The target is a DUF4174 domain-containing protein from Cyanophyceae.

Target sequence: MLIHPSILLLLLITATGYSIPNQFLDRGSGRLETAPTTNLVMAFNLNSYQWKNRLLLVFAPSENSPDYKRQMQLLKGQEAGFPERDLLLIEVFTEGTSRALGKTLDQADVDSIRKQFNINPQEFQTVLVGKDGKSKRRDQKPVLPEVIFQVIDAMPMRQREMHRGN

Starting binder: MLPPLDEDDPFEGIMALLRRYQATTDPAARRRLLEQIRKVVDAVDAQGFPFPPKYKAAEATIRRLLREAQ

In silico complex, binder last:
Amino acid sequence: MLIHPSILLLLLITATGYSIPNQFLDRGSGRLETAPTTNLVMAFNLNSYQWKNRLLLVFAPSENSPDYKRQMQLLKGQEAGFPERDLLLIEVFTEGTSRALGKTLDQADVDSIRKQFNINPQEFQTVLVGKDGKSKRRDQKPVLPEVIFQVIDAMPMRQREMHRGN
Amino acid sequence: MLPPLDEDDPFEGIMALLRRYQATTDPAARRRLLEQIRKVVDAVDAQGFPFPPKYKAAEATIRRLLREAQ
Repeated sequence: MLIHPSILLLLLITATGYSIPNQFLDRGSGRLETAPTTNLVMAFNLNSYQWKNRLLLVFAPSENSPDYKRQMQLLKGQEAGFPERDLLLIEVFTEGTSRALGKTLDQADVDSIRKQFNINPQEFQTVLVGKDGKSKRRDQKPVLPEVIFQVIDAMPMRQREMHRGN
Repeated sequence: MLPPLDEDDPFEGIMALLRRYQATTDPAARRRLLEQIRKVVDAVDAQGFPFPPKYKAAEATIRRLLREAQ
């Protein structure tokens, strides 16, 4: 694929995106009309989240997929469980606008992520990735958030986090 | 609930990386393994997680290797 030097660059510019997504993705209200410099396309690198966040990747053909809609419906009312577990939602669509932390993923990133997890363009799947960067669970149908939370809460790193008296 | 096959335990991860480091002689592979070890060590340090007592000798070796690689 096109741009692999970005992995090395991301290692030098590690984002501390551990906390609540809105705090880091809140663009603020400063709507300056000054045109920002058009940036080079930046490769999205899941390794930048390693040891900072857990990831729930939701793959679907599009936002209109019944399984995707059902998954989002299941997540309603469970939003607080995500920041408590440093868990980030990443939505990967074959068609439409894929998103990570409010950021749009370009097609090269989408294709790379789908290849990394071996996901067919026509399928729905969820993948839970631990803080170590490894896949912990895959589901080909919508999954209850409580099941995902139970898997996370059994992890040794999560147990250490909970015992810090948080 | 049955424990997952892959454990999210950073200290076991560090120890596995250290064993791979000690088993390889290729300088480029050793540098990559040290950087992986550094990443996990930095993460546990930032969270305030001490090395388990059973790994205190390994901790000393790891911290020396990371200092020498600076």

Everything that follows, structures and outcomes alike, was computed; none of it was measured in an assay.

The first round put two mutations into the starting binder, E7T + K39L. Together they were predicted to make no difference to binding, so the starting binder stayed the best design so far. The binder's E7 sits in the loop before helix 1, and it had only grazed the target's D132, K136 and P156. As T7, its backbone formed a hydrogen bond to the target's K136. K39, on the binder's helix 2, had used its side chain to hydrogen-bond to the target's Q50 and to the backbone of N47. Leucine cannot make such bonds, and L39 only brushed Q50. Perhaps the gain at 7 offset the loss at 39, but the pair was never split.

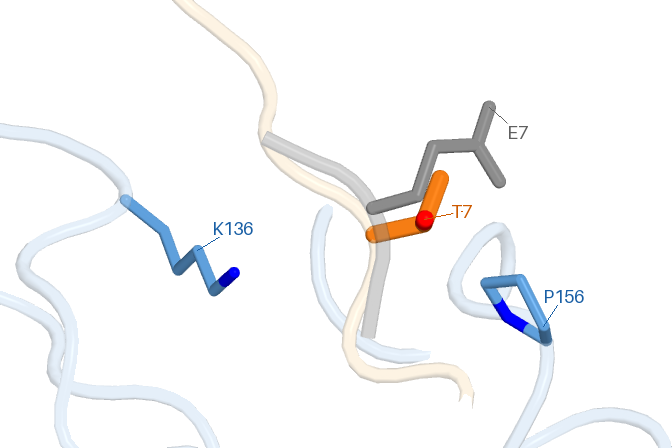
Close-up of E7T, with the old side chain in gray, the new one in orange, and the target's K136 and P156 in blue. Each close-up shows one of several predicted models, with close polar atoms joined by dashes; the description keeps to bonds found in a majority of the models.

The next round tried D9G, in the same binder loop. With D9G installed, the binder was predicted to prove an inferior binder, and the mutation was dropped. D9 had rested against the target's P156 and formed a salt bridge with its R160. For the glycine version, the prediction did not settle on a trustworthy arrangement, so there are no new contacts to read. The likely reason is simple: glycine has no side chain, and so no charge to offer R160.

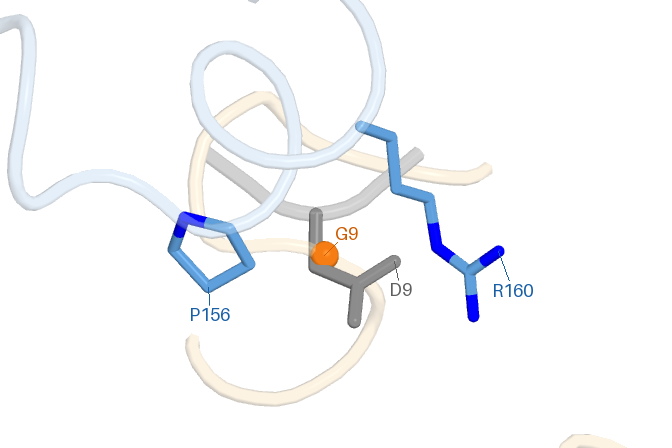
Close-up of D9G, with the target's P156 and R160.

Then came F11H, near the start of the binder's helix 1. Engagement of the target by the F11H variant was predicted to wane, and F11 was kept. The phenylalanine had lain against the target's R160. Again the variant gave no reliable pose. Histidine is still aromatic, but it is smaller and more polar, and it can carry a positive charge, which would sit poorly beside an arginine. That may be the reason.

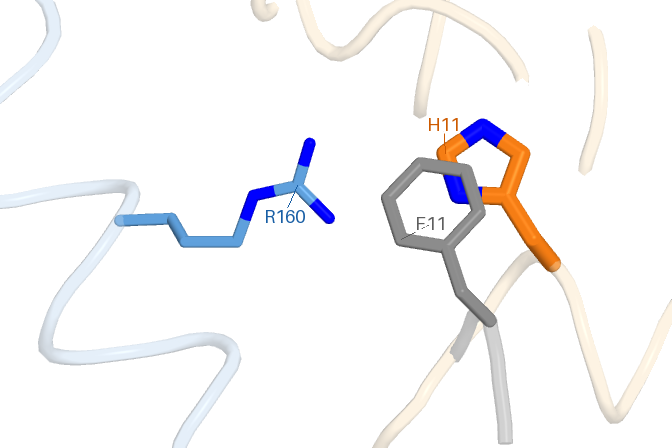
Close-up of F11H, with the target's R160.

K56R, on the binder's helix 3, was next. The affinity of the K56R variant, set against the best design so far, was predicted to come out even, and the lysine stayed. K56 had no steady contact with the target, and the variant's pose was too uncertain to show whether R56 found one. A swap of one positive charge for another, away from the interface, would plausibly change little.

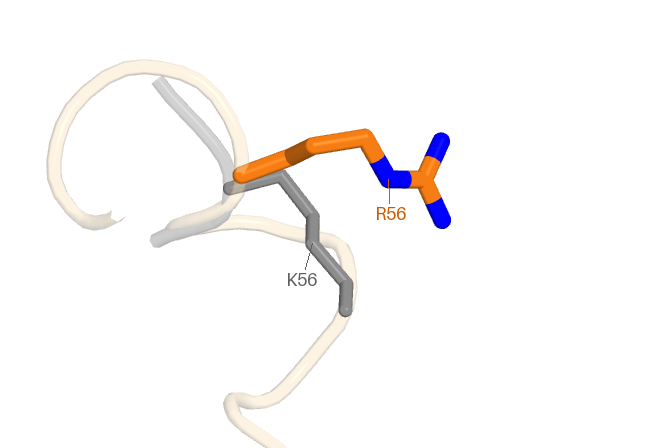
Close-up of K56R, with no target residue near enough to be drawn.

The following round took F49N, in the binder loop after helix 2. The variant was scored against the best design so far, and its predicted binding was judged worse, so F49 remained. That phenylalanine had covered a broad patch of the target: M157, R160, E161 and R164. No dependable pose came back for N49. Asparagine is small and polar, and it probably could not replace that greasy contact.

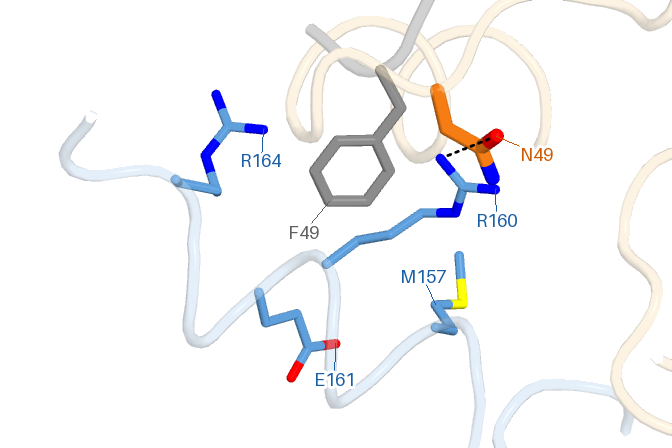
Close-up of F49N, with the target's M157, R160, E161 and R164.

D8E was next, in the loop just before helix 1. With D8E made, binding to the target was predicted to be far better, and E8 went into the best design so far. The old D8 had a salt bridge with the target's R54, side-chain hydrogen bonds to the backbone of K131 and D132, and contact with M155. It also held its negative charge close to that of D132. E8 kept the R54 salt bridge, the side-chain bond to the backbone of K131 and the backbone pairing with M157. It now touched W51, R54, K131, M155 and M157 as well, and its own backbone bonded to D132. The clash of like charges was no longer seen. The extra length of glutamate, with the same charge, is the likely reason.

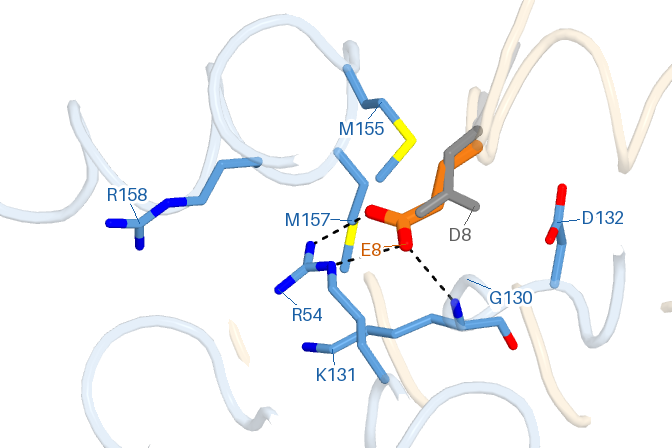
Close-up of D8E, with the target's R54, G130, K131, D132, M155, M157 and R158.

On that new background, a round combined L2P + E8D + K39M + V40I. The set was predicted to impair binding severely, and none of it was kept. L2 had no steady contact. E8 had the rich network just described. K39 by now only skimmed the target's N47, Q50 and W51, while V40, on helix 2, lay against W51. The variant had no confident pose. Shortening E8 back to aspartate is a plausible cause, but four mutations moved at once and none can be blamed alone.

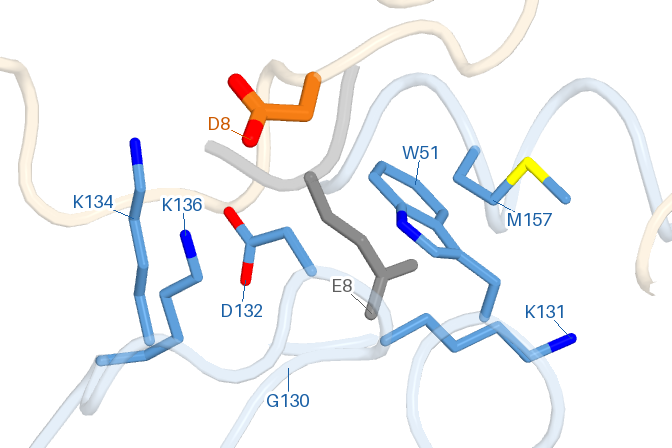
Close-up of E8D, with the target's W51, G130, K131, D132, K134, K136 and M157.

V40L was then tried by itself. With V40L installed, the binder was predicted to prove a far inferior binder, and V40 stayed. V40 had packed against the target's W51, and the leucine version had no pose worth reading. Both side chains are greasy, so lost oiliness is not the answer. They do differ in shape: valine branches right beside the backbone, leucine one carbon further out. That may matter against W51, though the contacts cannot confirm it.

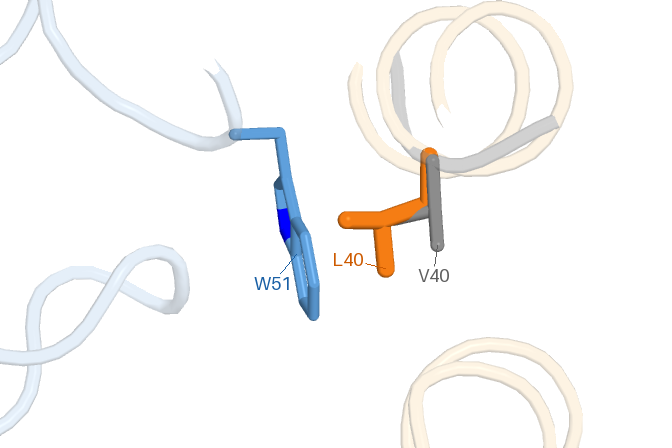
Close-up of V40L, laid onto the earlier design's pose, with the target's W51.

P4L followed, near the binder's front end. Engagement of the target by the P4L variant was predicted to persist unchanged, and the proline was retained. Neither P4 nor L4 made steady contact with the target, which probably explains the tie.

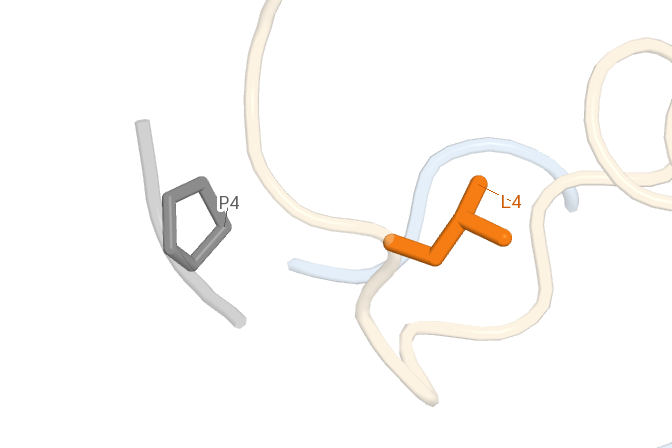
Close-up of P4L, with the old binder laid onto the new pose and no target residue near enough to be drawn.

The next round paired G13T + F49L. The affinity of this variant, set against the best design so far, was predicted to come out far behind, and both mutations were dropped. T13, on helix 1, gained a contact with the target's W51. L49 held on only to R164, where F49 had also covered M157, R160 and E161. The whole pose shifted: E8 lost its salt bridge with the target's R54, and the binder's E7 picked one up instead. Losing E8's place probably hurt, but the pair does not say which mutation caused the shift.

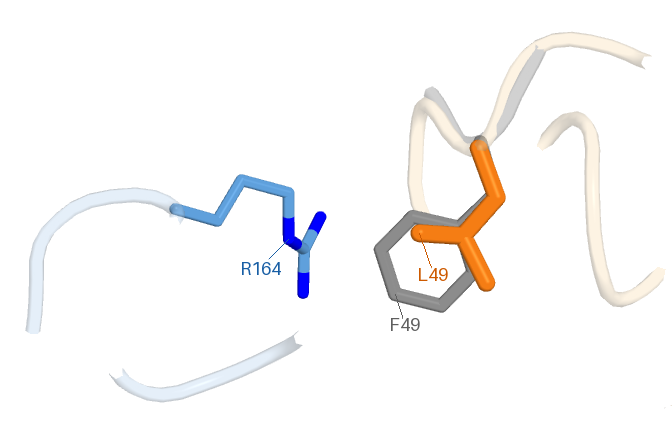
Close-up of F49L, with the old binder laid onto the new pose and the target's R164.

Another combination was L2Y + E7M + R32Y + F49Q. It was scored against the best design so far, and its predicted binding was judged far worse; all four were discarded. L2 and R32 had no steady contacts. E7 had come to rest on the target's K136 and M155, and F49 still covered its four-residue patch. No reliable pose emerged. Polar glutamine in place of F49 is a reasonable suspect, but only a suspect.

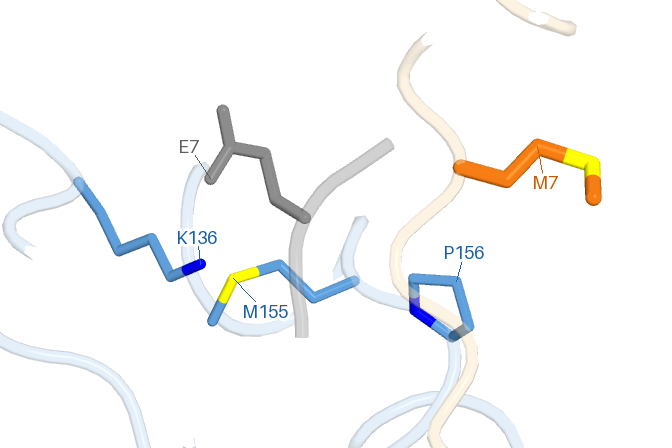
Close-up of E7M, laid onto the earlier design's pose, with the target's K136, M155 and P156.

Next, F11Y + T25Q + K39A + Q47G went in together. With all four made, binding to the target was predicted to be far poorer, and the best design so far was unchanged. F11 had packed on the target's R160, K39 had touched its site lightly, and Q47, on helix 2, had hydrogen-bonded to R164. T25 had touched nothing steadily. Glycine cannot supply Q47's side chain, which may be part of the story, but the pose was unreliable and the four were not separated.

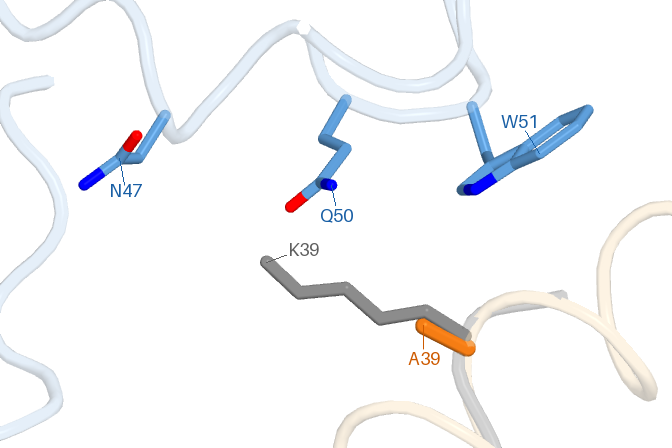
Close-up of K39A, laid onto the earlier design's pose, with the target's N47, Q50 and W51.

Then came E7N + G13T. The pair was predicted to improve binding, and both mutations were carried forward. At position 7, the binder left the target's K136 and M155 and settled on P156. T13 packed on W51, where glycine had offered no side chain. That added contact may have helped, though the credit belongs to the pair.

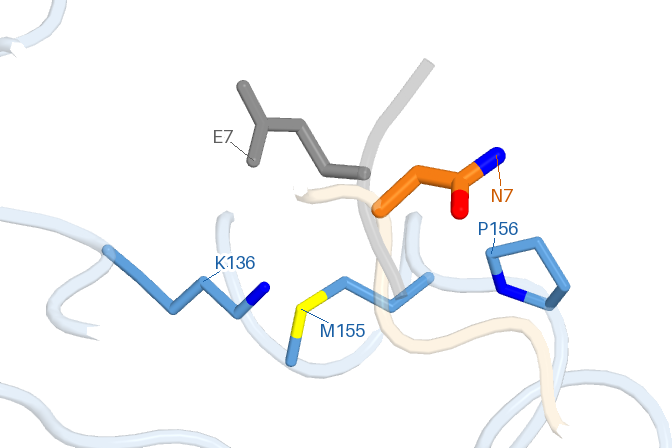
Close-up of E7N, with the target's K136, M155 and P156.

The next round carried L5A + D6E + F11L + R32K. With these installed, the binder was predicted to prove a far inferior binder, and none was kept. D6 had packed on the target's K134; E6 lost that and kept only its backbone hydrogen bond to K136. L11 still lay on R160. Positions 5 and 32 had no steady contacts before or after. Elsewhere, F49 lost M157 and E161, and E8 lost its packing on D132, while Q47 gained M157. The loosened contacts fit the drop, but cannot be assigned to one mutation.

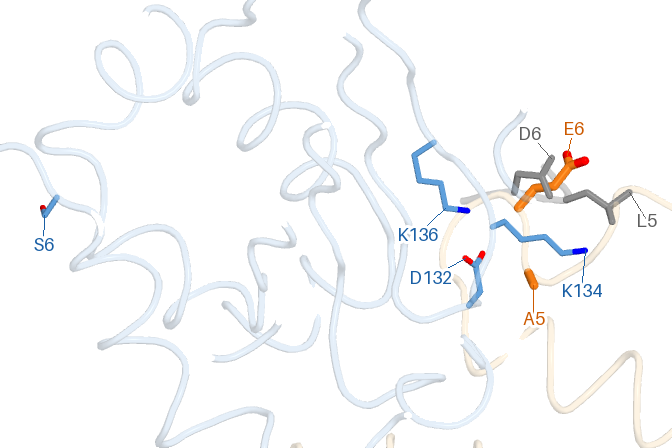
Close-up of L5A and D6E, with the target's S6, D132, K134 and K136.

F49Y was tested alone. Engagement of the target by the F49Y variant was predicted to wane sharply, and phenylalanine stayed. Y49 still touched M157, R160 and R164 but lost E161, and E8 again lost its packing on D132. Tyrosine adds a polar hydroxyl to the ring, which may be unwelcome here; the modest contact losses hardly account for so large a drop.

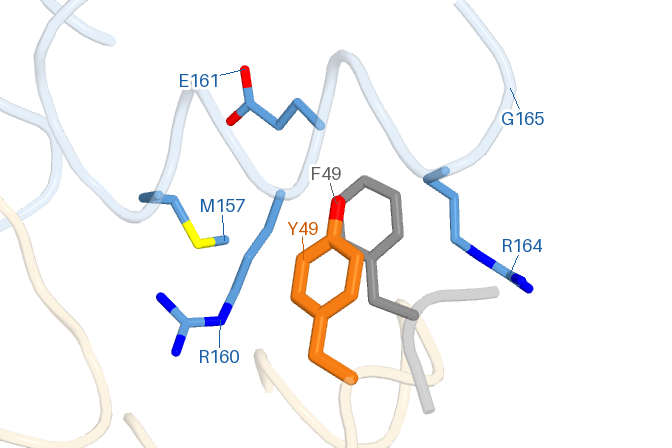
Close-up of F49Y, with the target's M157, R160, E161, R164 and G165.

The next set was P3S + V40I + F49L + A57E. The affinity of this variant, set against the best design so far, was predicted to come out ahead, and all four were carried forward. I40 stayed on the target's W51, and L49 covered the same four residues as F49. Positions 3 and 57 touched nothing steadily. Q47 gained side-chain hydrogen bonds to K131 and to the backbone of W51, while D6 lost its packing on K134. The new Q47 bonds may explain the predicted gain, but which mutation brought them is unknown.

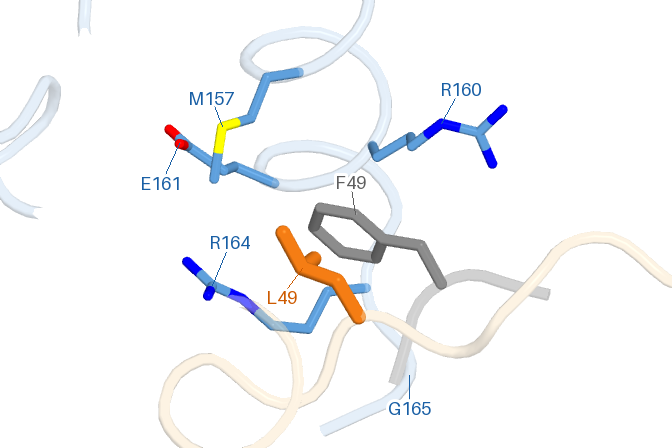
Close-up of F49L, with the target's M157, R160, E161, R164 and G165.

After that came N7E + E8D + T13A + L49F. The variant was scored against the best design so far, and its predicted binding was judged far worse, so it was set aside. E7 only grazed the target's D132 and K136, losing P156. D8 swapped its R54 salt bridge for one with K136 and again brought its charge close to D132. A13 and F49 kept their packing. The pose shifted, and L5, D6 and Q47 each lost a hydrogen bond or salt bridge. The shorter acid at 8 is a likely contributor, not a proven one.

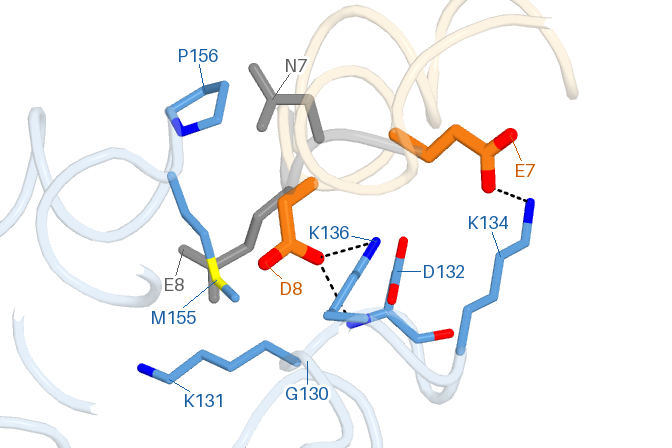
Close-up of N7E and E8D, with the old binder laid onto the new pose and the target's G130, K131, D132, K134, K136, M155 and P156.

The overall best was therefore the P3S + V40I + F49L + A57E design, built on D8E and E7N + G13T, and predicted to bind far better than the start.

Final binder: MLSPLDNEDPFETIMALLRRYQATTDPAARRRLLEQIRKIVDAVDAQGLPFPPKYKEAEATIRRLLREAQ

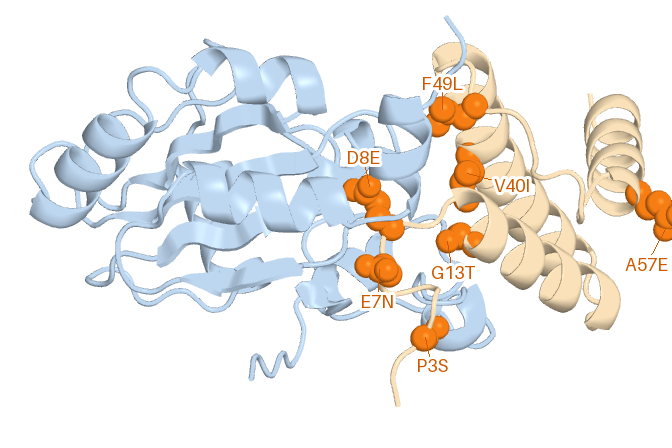
The whole final complex, with the target in pale blue, the binder in pale orange, and the side chains that differ from the start as orange spheres.

So what does this target want from a binder, as far as the predictions go? Above all, they favor glutamate at position 8, long enough to pair with the target's R54 without crowding D132. That is the clearest lesson, because D8E was tested alone, and both sets that reversed it fell far behind. They also favor keeping the acid at 9, near R160, and phenylalanine at 11: D9G and F11H each lost alone, while leucine and tyrosine at 11 failed only in mixed sets.

Position 49 wants a greasy side chain over M157, R160, E161 and R164. Asparagine and tyrosine each lost there alone. Leucine appeared in one losing set and one winning set, so it seems to depend on its surroundings. Against W51, position 40 favors valine or perhaps isoleucine, but not leucine, and threonine at 13 looks useful, though it was never tested alone. Asparagine at 7, on P156, came in with that threonine and shares its uncertainty. An acid at 6, near K134, and glutamine at 47 look worth keeping, on weaker evidence.

Positions 4 and 56 appear tolerant of the changes tried. What the predictions advise against is a shortened acid at 8, polar groups at 49, and a bare glycine at 9.